# Mutating a minibinder against a GNAT family N-acetyltransferase

This site on a GNAT family N-acetyltransferase from Hyphomicrobiales posed a mixed chemical problem: a binder had to cover hydrophobic side chains on helices, loops and a strand edge while accommodating the charges and backbone polar groups among them. No experiments stand behind the structures or binding outcomes here; all are predictions.

Target sequence: MSDIRSLAVEDIPAVARLFQKVFRNSAEEPPPAFIEYLRQLYIDAPGNDPEIRPLVYSNDDGRISGFVGANTLAMTYRGRPLRAAICGSLMVEGHESDPMAGARLLKAFLAGPQDLSFSETASEVSTQMWTKLRGAVLPQYSLDWIRVIRPASFGLDLVASRFGPARALGPLAHAFDRRHRGKLRRGELRWSGVPDAATTQGPLQVADIDRHGFAELFAPLTRQFAVQPAWAEGQLDHILEDAEKKPEFGAPVLAAVRTRSGAPVGAFFYHLQPGGTARVLQVLALPGQAGSILDCLIEHAAARGAAAVRGRTQPALLEAMMGRRIGFVHAASTVVHSREEELVDAFRHAQGFINGLAGEHWSRLIGGTFNRI

Starting binder: MSSSSSKYERYTKAAQKVIELTKEMRKKGFFGIFFLDYDDDDDDVDVYIDDILYLFLNISFFFKYFF

This is the structural model for those sequences.
Amino acid sequence: MSDIRSLAVEDIPAVARLFQKVFRNSAEEPPPAFIEYLRQLYIDAPGNDPEIRPLVYSNDDGRISGFVGANTLAMTYRGRPLRAAICGSLMVEGHESDPMAGARLLKAFLAGPQDLSFSETASEVSTQMWTKLRGAVLPQYSLDWIRVIRPASFGLDLVASRFGPARALGPLAHAFDRRHRGKLRRGELRWSGVPDAATTQGPLQVADIDRHGFAELFAPLTRQFAVQPAWAEGQLDHILEDAEKKPEFGAPVLAAVRTRSGAPVGAFFYHLQPGGTARVLQVLALPGQAGSILDCLIEHAAARGAAAVRGRTQPALLEAMMGRRIGFVHAASTVVHSREEELVDAFRHAQGFINGLAGEHWSRLIGGTFNRI
Amino acid sequence: MSSSSSKYERYTKAAQKVIELTKEMRKKGFFGIFFLDYDDDDDDVDVYIDDILYLFLNISFFFKYFF
């Protein structure tokens, strides 16, 4: 008899096997470190609400063949407490024999006790399911943005991701990019130029900080949003510690942007391998300051040898990106669902804060590694 | 509905166009990065690609043609 029920800790090994099969095309046993990570992520992590558990789908033989991940995020809407559920890792094995299993899983998840549900990683198929279940697509939260800094190095990095030996051309690409950059005039904004944050944005001070310093900045830099995080005790610290560990993306870099008097104006968090693309997890900016913070971020990454900067869009940043030679691409959609239409309307009017640390992309499922044992 | 809300609606339309164009380009086996420009004359958001960047992104096409 097929059944949908809440995840139990005993289910974690089976969920890990399903993940390997569906997302990695592998029948190999998952590493013990991966099993332990999933347990921490979905059960033990601070802020997870036992009323808003991930769901499993068992088929007629009692074997787990479907899963939808859920993490709880406490939020407020204009001071009123909310429970948000961050949906991820919707997986179904044997879709051909039960083509409605994914839709039934999602329907059960959306019927949960949470006030708001969202995902940042919805495929085209998942997006259609969300829409049929009265969810909404949020296009301004659904794009990746890319600022190319060193075009030959950037192009080589893309080729080398498909064909590793191409990395031997690195010195030639660096030499080309050095000559190209040297020919750009100050203030010439091309798809490969570096903005001059100091001359356009006044005397903002950029300083590297640790995760504790970043955590202290989050609330004052998100207070303007009608829907904003209200982190549970220990939750943001846990998320930041976990998010630093993305070896596929490189070393973590966290910075604050302040006035000379020390007042915070913005902050950013990215990962970077030398010569690679800076993978931006979070940008924070006060109202009206998004352009200044983006310029600081791009200059900061360029000084560390980034060939490009890539992040996820938010409406608060998108207008500031116009005319800055920032390009856009779509990889996966952001979708939202709530029985309270005013919450969805807040996101449609750019008054909801999600993504990055308040979303899916912080977890080690993206950019992390789990060694076999 | 304020004028800032109307502006956000135009950026929503432009973002949706990028989603559609990315899908169309992927079907043809190519990768594209799209740029947005605000057109003061039309009060609209234009979506376009940069030809030089497009060629770099599809570098396997270059290698086949020159090697």
């Amino acid at each position: 008899m097929s059944d949908i029920r809440s995840l139990a800790v005993e289910d974690i090994p089976a969920v890990a096997r399903l993940f390997q099969k569906v997302f990695r095309n592998s029948a190999e046993e998952p590493p013990p470190a991966f099993i332990e990570y999933l347990r921490q992520l979905y059960i033990d992590a601070p802020g997870n609400d036992p009323e808003i558990r991930p769901l499993v789908y068992s088929n007629d033989d009692g074997r787990i063949s479907g899963f939808v991940g859920a993490n709880t995020l406490a939020m407020t809407y204009r001071g009123r407490p909310l429970r948000a559920a961050i949906c991820g890792s919707l997986m179904v094995e044997g879709h051909e024999s039960d083509p409605m299993a994914g839709a039934r899983l999602l329907k059960a998840f959306l019927a949960g006790p949470q006030d708001l549900s969202f995902s940042e990683t919805a495929s085209e198929v998942s997006t259609q399911m969300w829409t049929k279940l009265r969810g909404a697509v949020l296009p301004q939260y659904s794009l990746d943005w890319i600022r190319v800094i060193r075009p030959a190095s950037f192009g080589l990095d893309l080729v080398a991701s498909r064909f590793g030996p191409a990395r031997a051309l690195g010195p030639l690409a660096h030499a080309f990019d050095r000559r190209h950059r040297g020919k750009l005039r100050r203030g010439e904004l091309r798809w490969s130029g570096v903005p001059d944050a100091a001359t356009t944005q006044g005397p903002l001070q950029v300083a590297d900080i640790d995760r504790h310093g970043f955590a202290e900045l989050f609330a004052p830099l998100t207070r303007q949003f009608a829907v904003q995080p209200a982190w549970a005790e220990g939750q943001l610290d846990h998320i930041l510690e976990d998010a630093e560990k993305k070896p596929e993306f490189g070393a973590p870099v966290l910075a604050a942007v302040r006035t000379r008097s020390g007042a915070p104006v913005g902050a950013f968090f990215y990962h970077l391998q030398p010569g690679g693309t800076a993978r931006v997890l979070q940008v924070l900016a006060l109202p009206g300051q998004a352009g200044s913070i983006l310029d600081c971020l791009i200059e900061h990454a360029a000084a560390r040898g980034a060939a490009a900067v890539r992040g996820r869009t938010q409406p608060a940043l998108l207008e500031a990106m116009m005319g800055r030679r920032i390009g856009f691409v779509h990889a996966a959609s952001t979708v939202v669902h709530s029985r309270e239409e005013e919450l969805v309307d807040a996101f449609r009017h750019a008054q909801g804060f999600i993504n990055g640390l308040a979303g899916e992309h912080w977890s080690r499922l993206i950019g992390g590694t789990f060694n076999r044992i | 509905m304020s004028s800032s809300s109307s502006k956000y609606e135009r950026y929503t339309k432009a973002a949706q166009k990028v989603i559609e164009l990315t899908k169309e380009m992927r079907k043809k086996g190519f990768f594209g990065i799209f740029f947005l420009d605000y057109d003061d004359d039309d009060d609209d958001v234009d979506v376009y690609i940069d030809d030089i960047l497009y060629l770099f992104l599809n570098i396997s096409f270059f290698f086949k043609y020159f090697f």

Residues numbered up to 67 belong to the binder, and those above 100 to the target. Each mutant was made from and compared with the reference, the best design up to that point.

## F35M and L53M

In simulations of the complex, this mutant was predicted to bind about as favorably as the starting design, which remained the reference. In strand 1, Met35 kept phenylalanine's contacts with Arg325 and Ile326 but lost Gly327. In helix 2, Leu53 had rested against Val148 and Trp191, whereas Met53 only grazed Val148. New packing by Phe56 may have compensated.

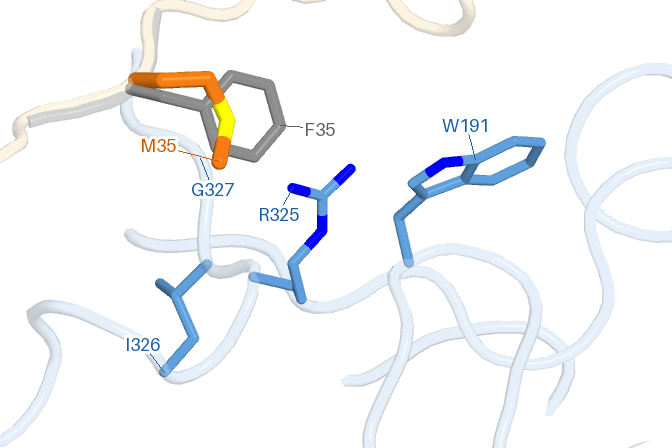
F35M beside target Trp191, Arg325, Ile326 and Gly327, with the old side chain gray, the new one orange and target residues blue. These views use one predicted model apiece and draw its polar contacts as dashes; the text counts only contacts that most of the models share.

## S5H, Y11F, G32K and Y48E

When these mutations were put into the binder, predicted affinity held, and none was kept. In helix 1, His5 gained a hydrogen bond to His349, and Phe11 added contact with Leu318. Glu48 gave up tyrosine's hydrogen bond from strand 2 to Arg325, while loop position 32 stayed peripheral. Gains and losses may have cancelled.

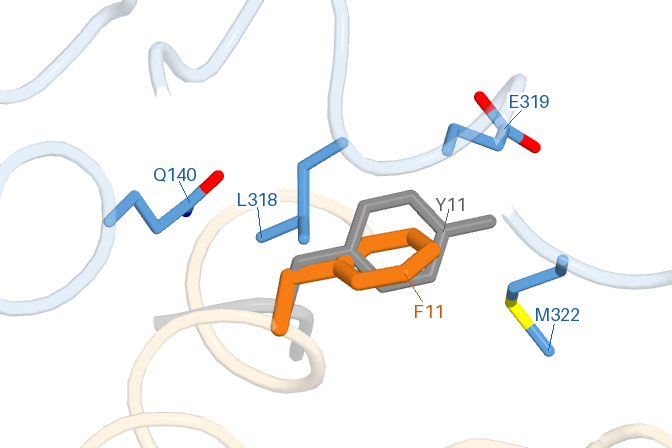
Y11F beside target Gln140, Leu318, Glu319 and Met322.

## Y11F and I33L

With Y11F and I33L, the binder was predicted to bind more avidly, and it became the reference. Phe11 retained tyrosine's contacts with Gln140, Glu319 and Met322 and reached Leu318, a plausible partner for a ring without a hydroxyl. Loop residue Leu33 kept Ile146 and Gly327 and added Phe328. Fuller hydrophobic packing probably helped, but neither mutation was tested alone.

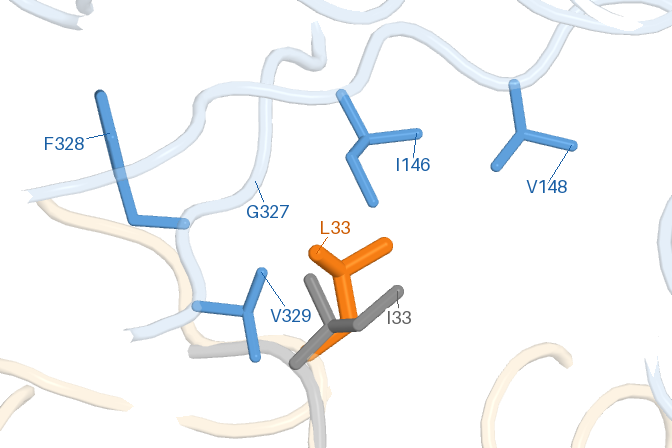
I33L beside target Ile146, Gly327, Phe328 and Val329.

## A15S and D37E

The binder was modified through A15S and D37E, and its computed affinity held steady, so the reference stood. In helix 1, Ser15 sat against Pro139 and Leu143 as alanine had, suggesting room for a small hydroxyl. Either acid at position 37, in strand 1, only brushed Met322.

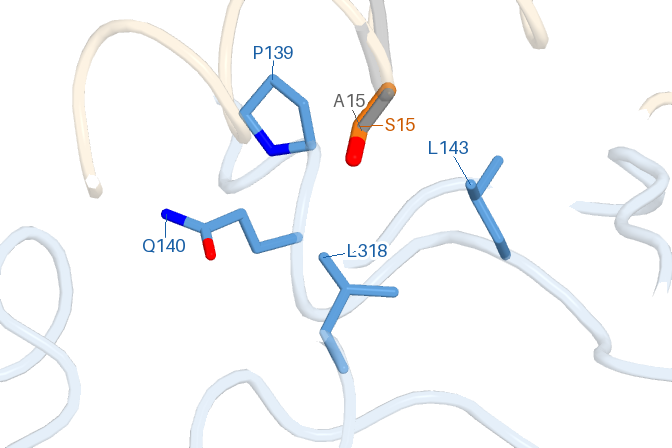
A15S beside target Pro139, Gln140 and Leu143.

## Y8I, F11L, D37E and F61H

This mutant was predicted to bind about as well as the reference and was not adopted. In helix 1, Ile8 kept a backbone hydrogen bond to Gln140 and contact with His349, but shed tyrosine's wider packing and its bonds to the Phe347 and Arg348 backbones. Leu11 retained only Glu319, Glu37 stayed marginal, and His61 in helix 2 lost phenylalanine's contact with Arg162. Although Gln16 gained Pro139, the contacts did not explain why so much loss was tolerated.

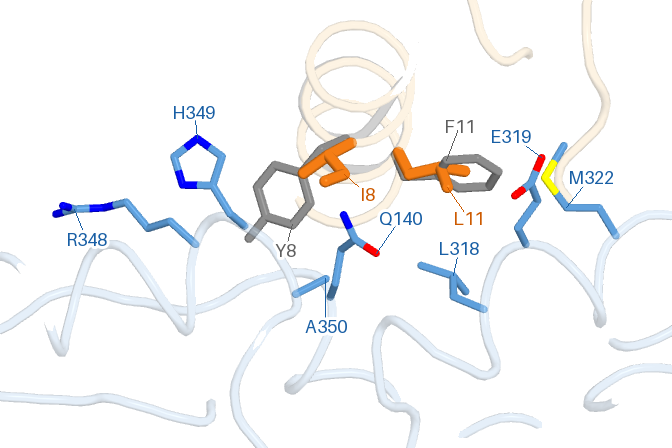
Y8I and F11L beside target Gln140, Glu319, Arg348 and His349.

## K7R and A15S

The computed result for K7R and A15S was essentially unaltered binding, leaving the reference in place. In helix 1, Arg7 lost lysine's packing against Glu319 but preserved the salt bridge, as its positive charge would suggest. Ser15 added a contact with Gln140 without evident benefit.

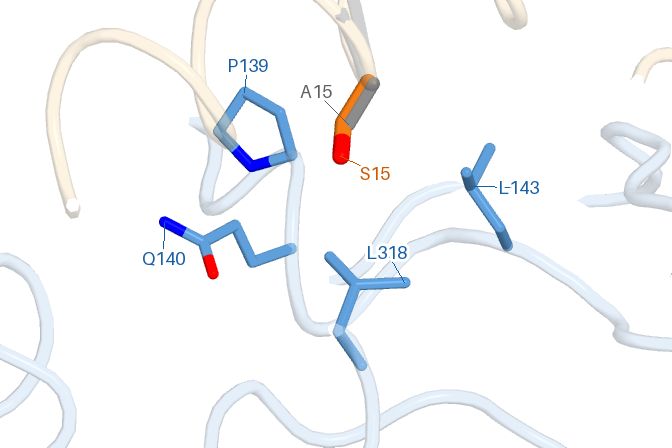
A15S beside target Pro139, Gln140, Leu143 and Leu318.

## F11I, T22V, L33A and L57K

In simulations, this mutant was predicted to bind far less favorably than the reference, and it was discarded. Val22 in helix 1 lacked the hydroxyl through which threonine had bonded to the His330 backbone. Ala33 no longer reached Ile146 or Phe328, and Ile11 lost Gln140. In helix 2, charged Lys57 abandoned leucine's hydrophobic partners, Phe154 and Leu158. The binder also shifted on the target, and the Lys7 salt bridge broke. Several weakened anchors probably contributed together.

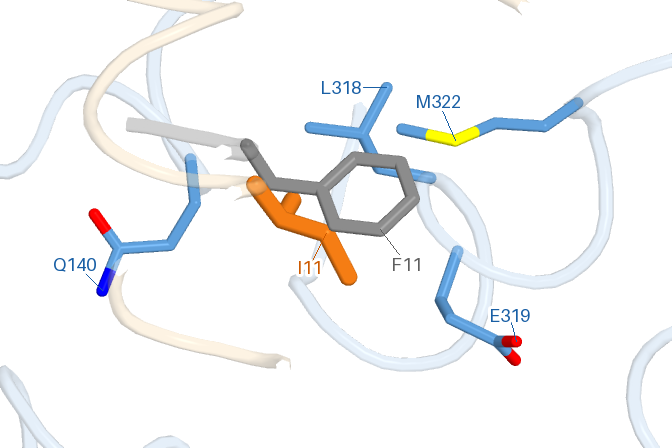
F11I beside target Gln140, Leu318, Glu319 and Met322.

## K7Y, F34L, L53I and L57S

When these mutations were introduced, predicted affinity fell, and the reference was retained. Tyr7 replaced the salt bridge to Glu319 with a hydrogen bond. Ile53 drew back from Val148, and small, polar Ser57 lost Phe154 and Leu158. Leu34 preserved the pairing of strand 1 with Phe328, which ran through backbone atoms. The lost charge pair and thinner hydrophobic cover were both plausible causes.

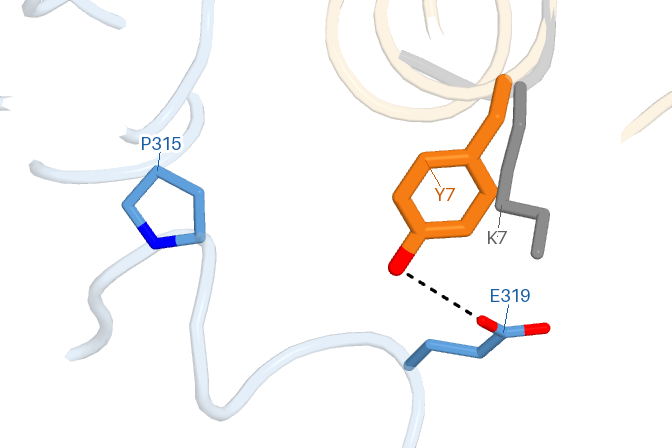
K7Y beside target Pro315 and Glu319.

## T22L and F31I

With T22L and F31I, the binder was expected to bind less avidly, and neither was kept. Leu22 touched Val329 and His330 but could not supply threonine's hydrogen bond, and nearby Val18 lost Phe328 and Val329. In the loop, Ile31 lacked phenylalanine's contact with Leu158. Both mutants without the Thr22 hydroxyl had fared worse, suggesting that it mattered, though each carried other changes.

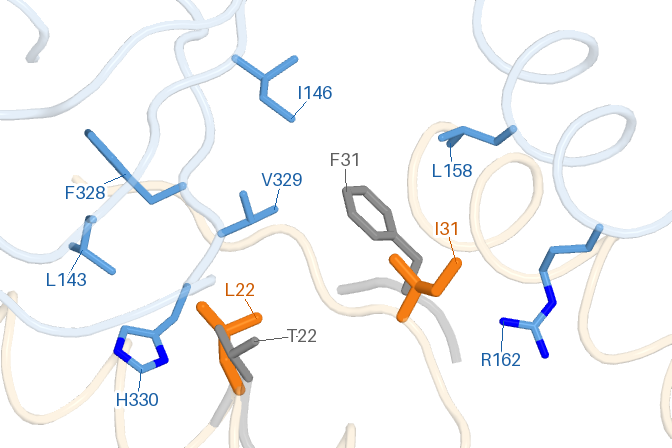
T22L and F31I beside target Leu158, Phe328, Val329 and His330.

## Y8D and L33Y

Modified through Y8D and L33Y, the binder held steady in predicted affinity, and the reference was unchanged. Asp8 retained only His349, again suggesting that tyrosine's extensive contacts were dispensable. Tyr33 kept Ile146 and Gly327 while exchanging Phe328 for Val329, so this hydrophobic patch apparently had room for a ring.

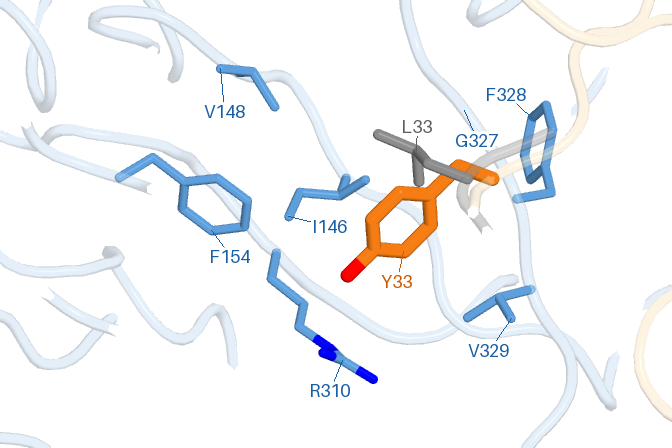
L33Y beside target Ile146, Gly327, Phe328 and Val329.

## K7R, F31Y, F34L and Y38F

This mutant was predicted to bind worse and was set aside. In strand 1, Phe38 still lay against Met322 but lacked the hydroxyl that had bonded to Glu319. The more polar Tyr31 lost Leu158. Arg7 kept the salt bridge and Leu34 the strand pairing, which pointed toward positions 31 and 38. However, F34L could not be cleared: both mutants carrying it fared worse and lost the contact between Leu33 and Phe328.

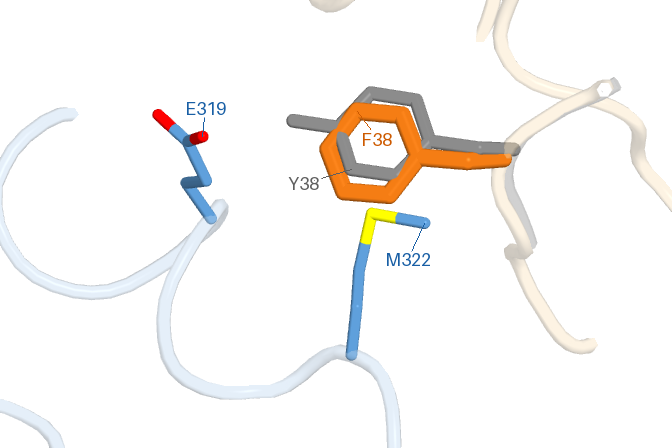
Y38F beside target Glu319 and Met322.

## Y8I, F11L, I52E and S60V

Tighter binding was computed for this mutant, which became the reference. In helix 2, Ile52 had made no lasting contact, whereas Glu52 lay against Trp191 and hydrogen-bonded to it; a carboxylate can accept a bond from an indole NH. Val60 traded serine's contact with Val159 and bond to Arg162 for nonpolar packing against Gly155 and Leu158.

Ile8 and Leu11 made the same reduced contacts as in the earlier, neutral mutant that contained them. The helix 2 mutations were therefore the likelier source of the gain, although D37E and F61H could have masked a benefit before.

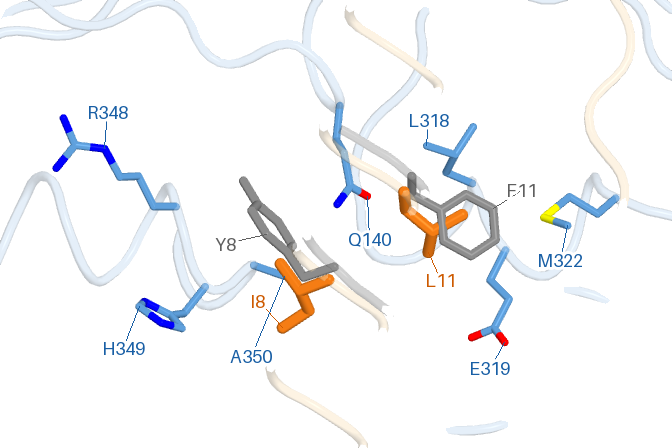
Y8I and F11L beside target Gln140, Leu318, Glu319 and His349.

## L11S, K23R, F63V and Y65W

In simulations, this mutant was predicted to bind less favorably than the new reference, and it was dropped. Ser11 bonded to Gln140 and touched Leu318 but left Glu319, while the Lys7 salt bridge and Ile8 backbone bond disappeared. Shrinking position 11 may have unsettled this end of helix 1. Farther along, Arg23 preserved the salt bridge to Glu124 but not the packing. In helix 2, Val63 lost phenylalanine's contact with Val159, another possible cost, and Trp65 lost a faint touch on Arg162.

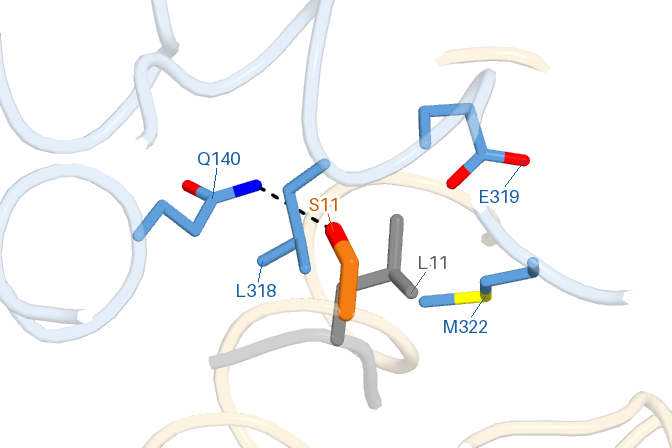
L11S beside target Gln140, Leu318, Glu319 and Met322.

## A15S and D41S

When A15S and D41S were put in, predicted affinity held, and neither was carried forward. Ser15 kept Pro139 and exchanged Leu143 for Gln140, consistent with its earlier tolerance. Loop position 41 had no stable target contact as either residue.

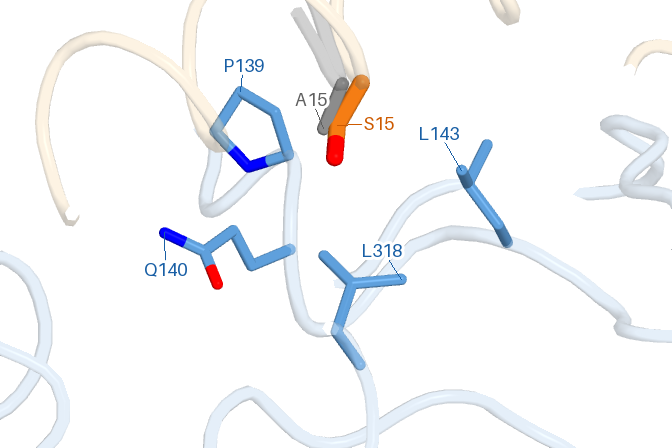
A15S beside target Pro139, Gln140 and Leu143.

## The final design and what the predictions favored

The best design carried Y8I, Y11L, I33L, I52E and S60V relative to the start. It was predicted to bind far better than the starting binder, with a confidently modelled interface.

Final binder: MSSSSSKIERLTKAAQKVIELTKEMRKKGFFGLFFLDYDDDDDDVDVYIDDELYLFLNIVFFFKYFF

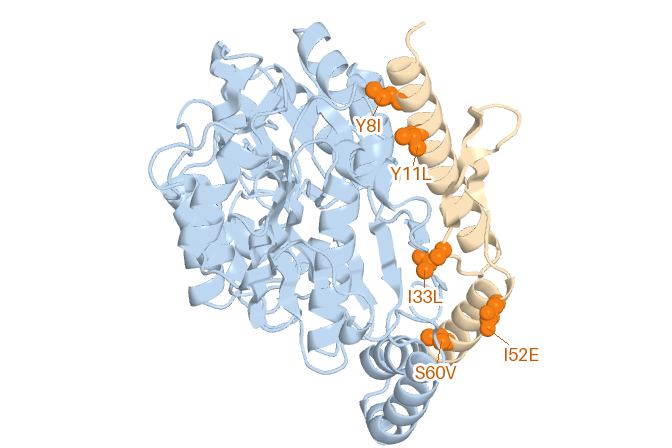
The final complex, with the target pale blue, the binder pale orange and side chains that differ from the start as orange spheres.

The predictions favored a backbone pairing between binder Phe34 and target Phe328, surrounded by hydrophobic side chains at binder positions 18, 33, 35 and 36. Leucine suited position 33, and tyrosine was tolerated. Polar anchors accompanied this core: positive charges at 7 and 23 for target Glu319 and Glu124, and hydroxyls at 22 and 38 for the His330 backbone and Glu319. On helix 2, the favored design placed glutamate at 52 against Trp191, and nonpolar residues at 56, 60 and 63 along the target helix bearing Phe154, Leu158 and Val159.

Position 8 was permissive, 15 accepted alanine or serine, and 11 accommodated phenylalanine or leucine. The predictions disfavored combinations that removed the polar anchors, replaced Phe31 or Phe34, made Leu57 polar, or put serine at 11, alanine at 33 or valine at 63. Because every mutant combined several mutations, these preferences for individual positions remained inferences.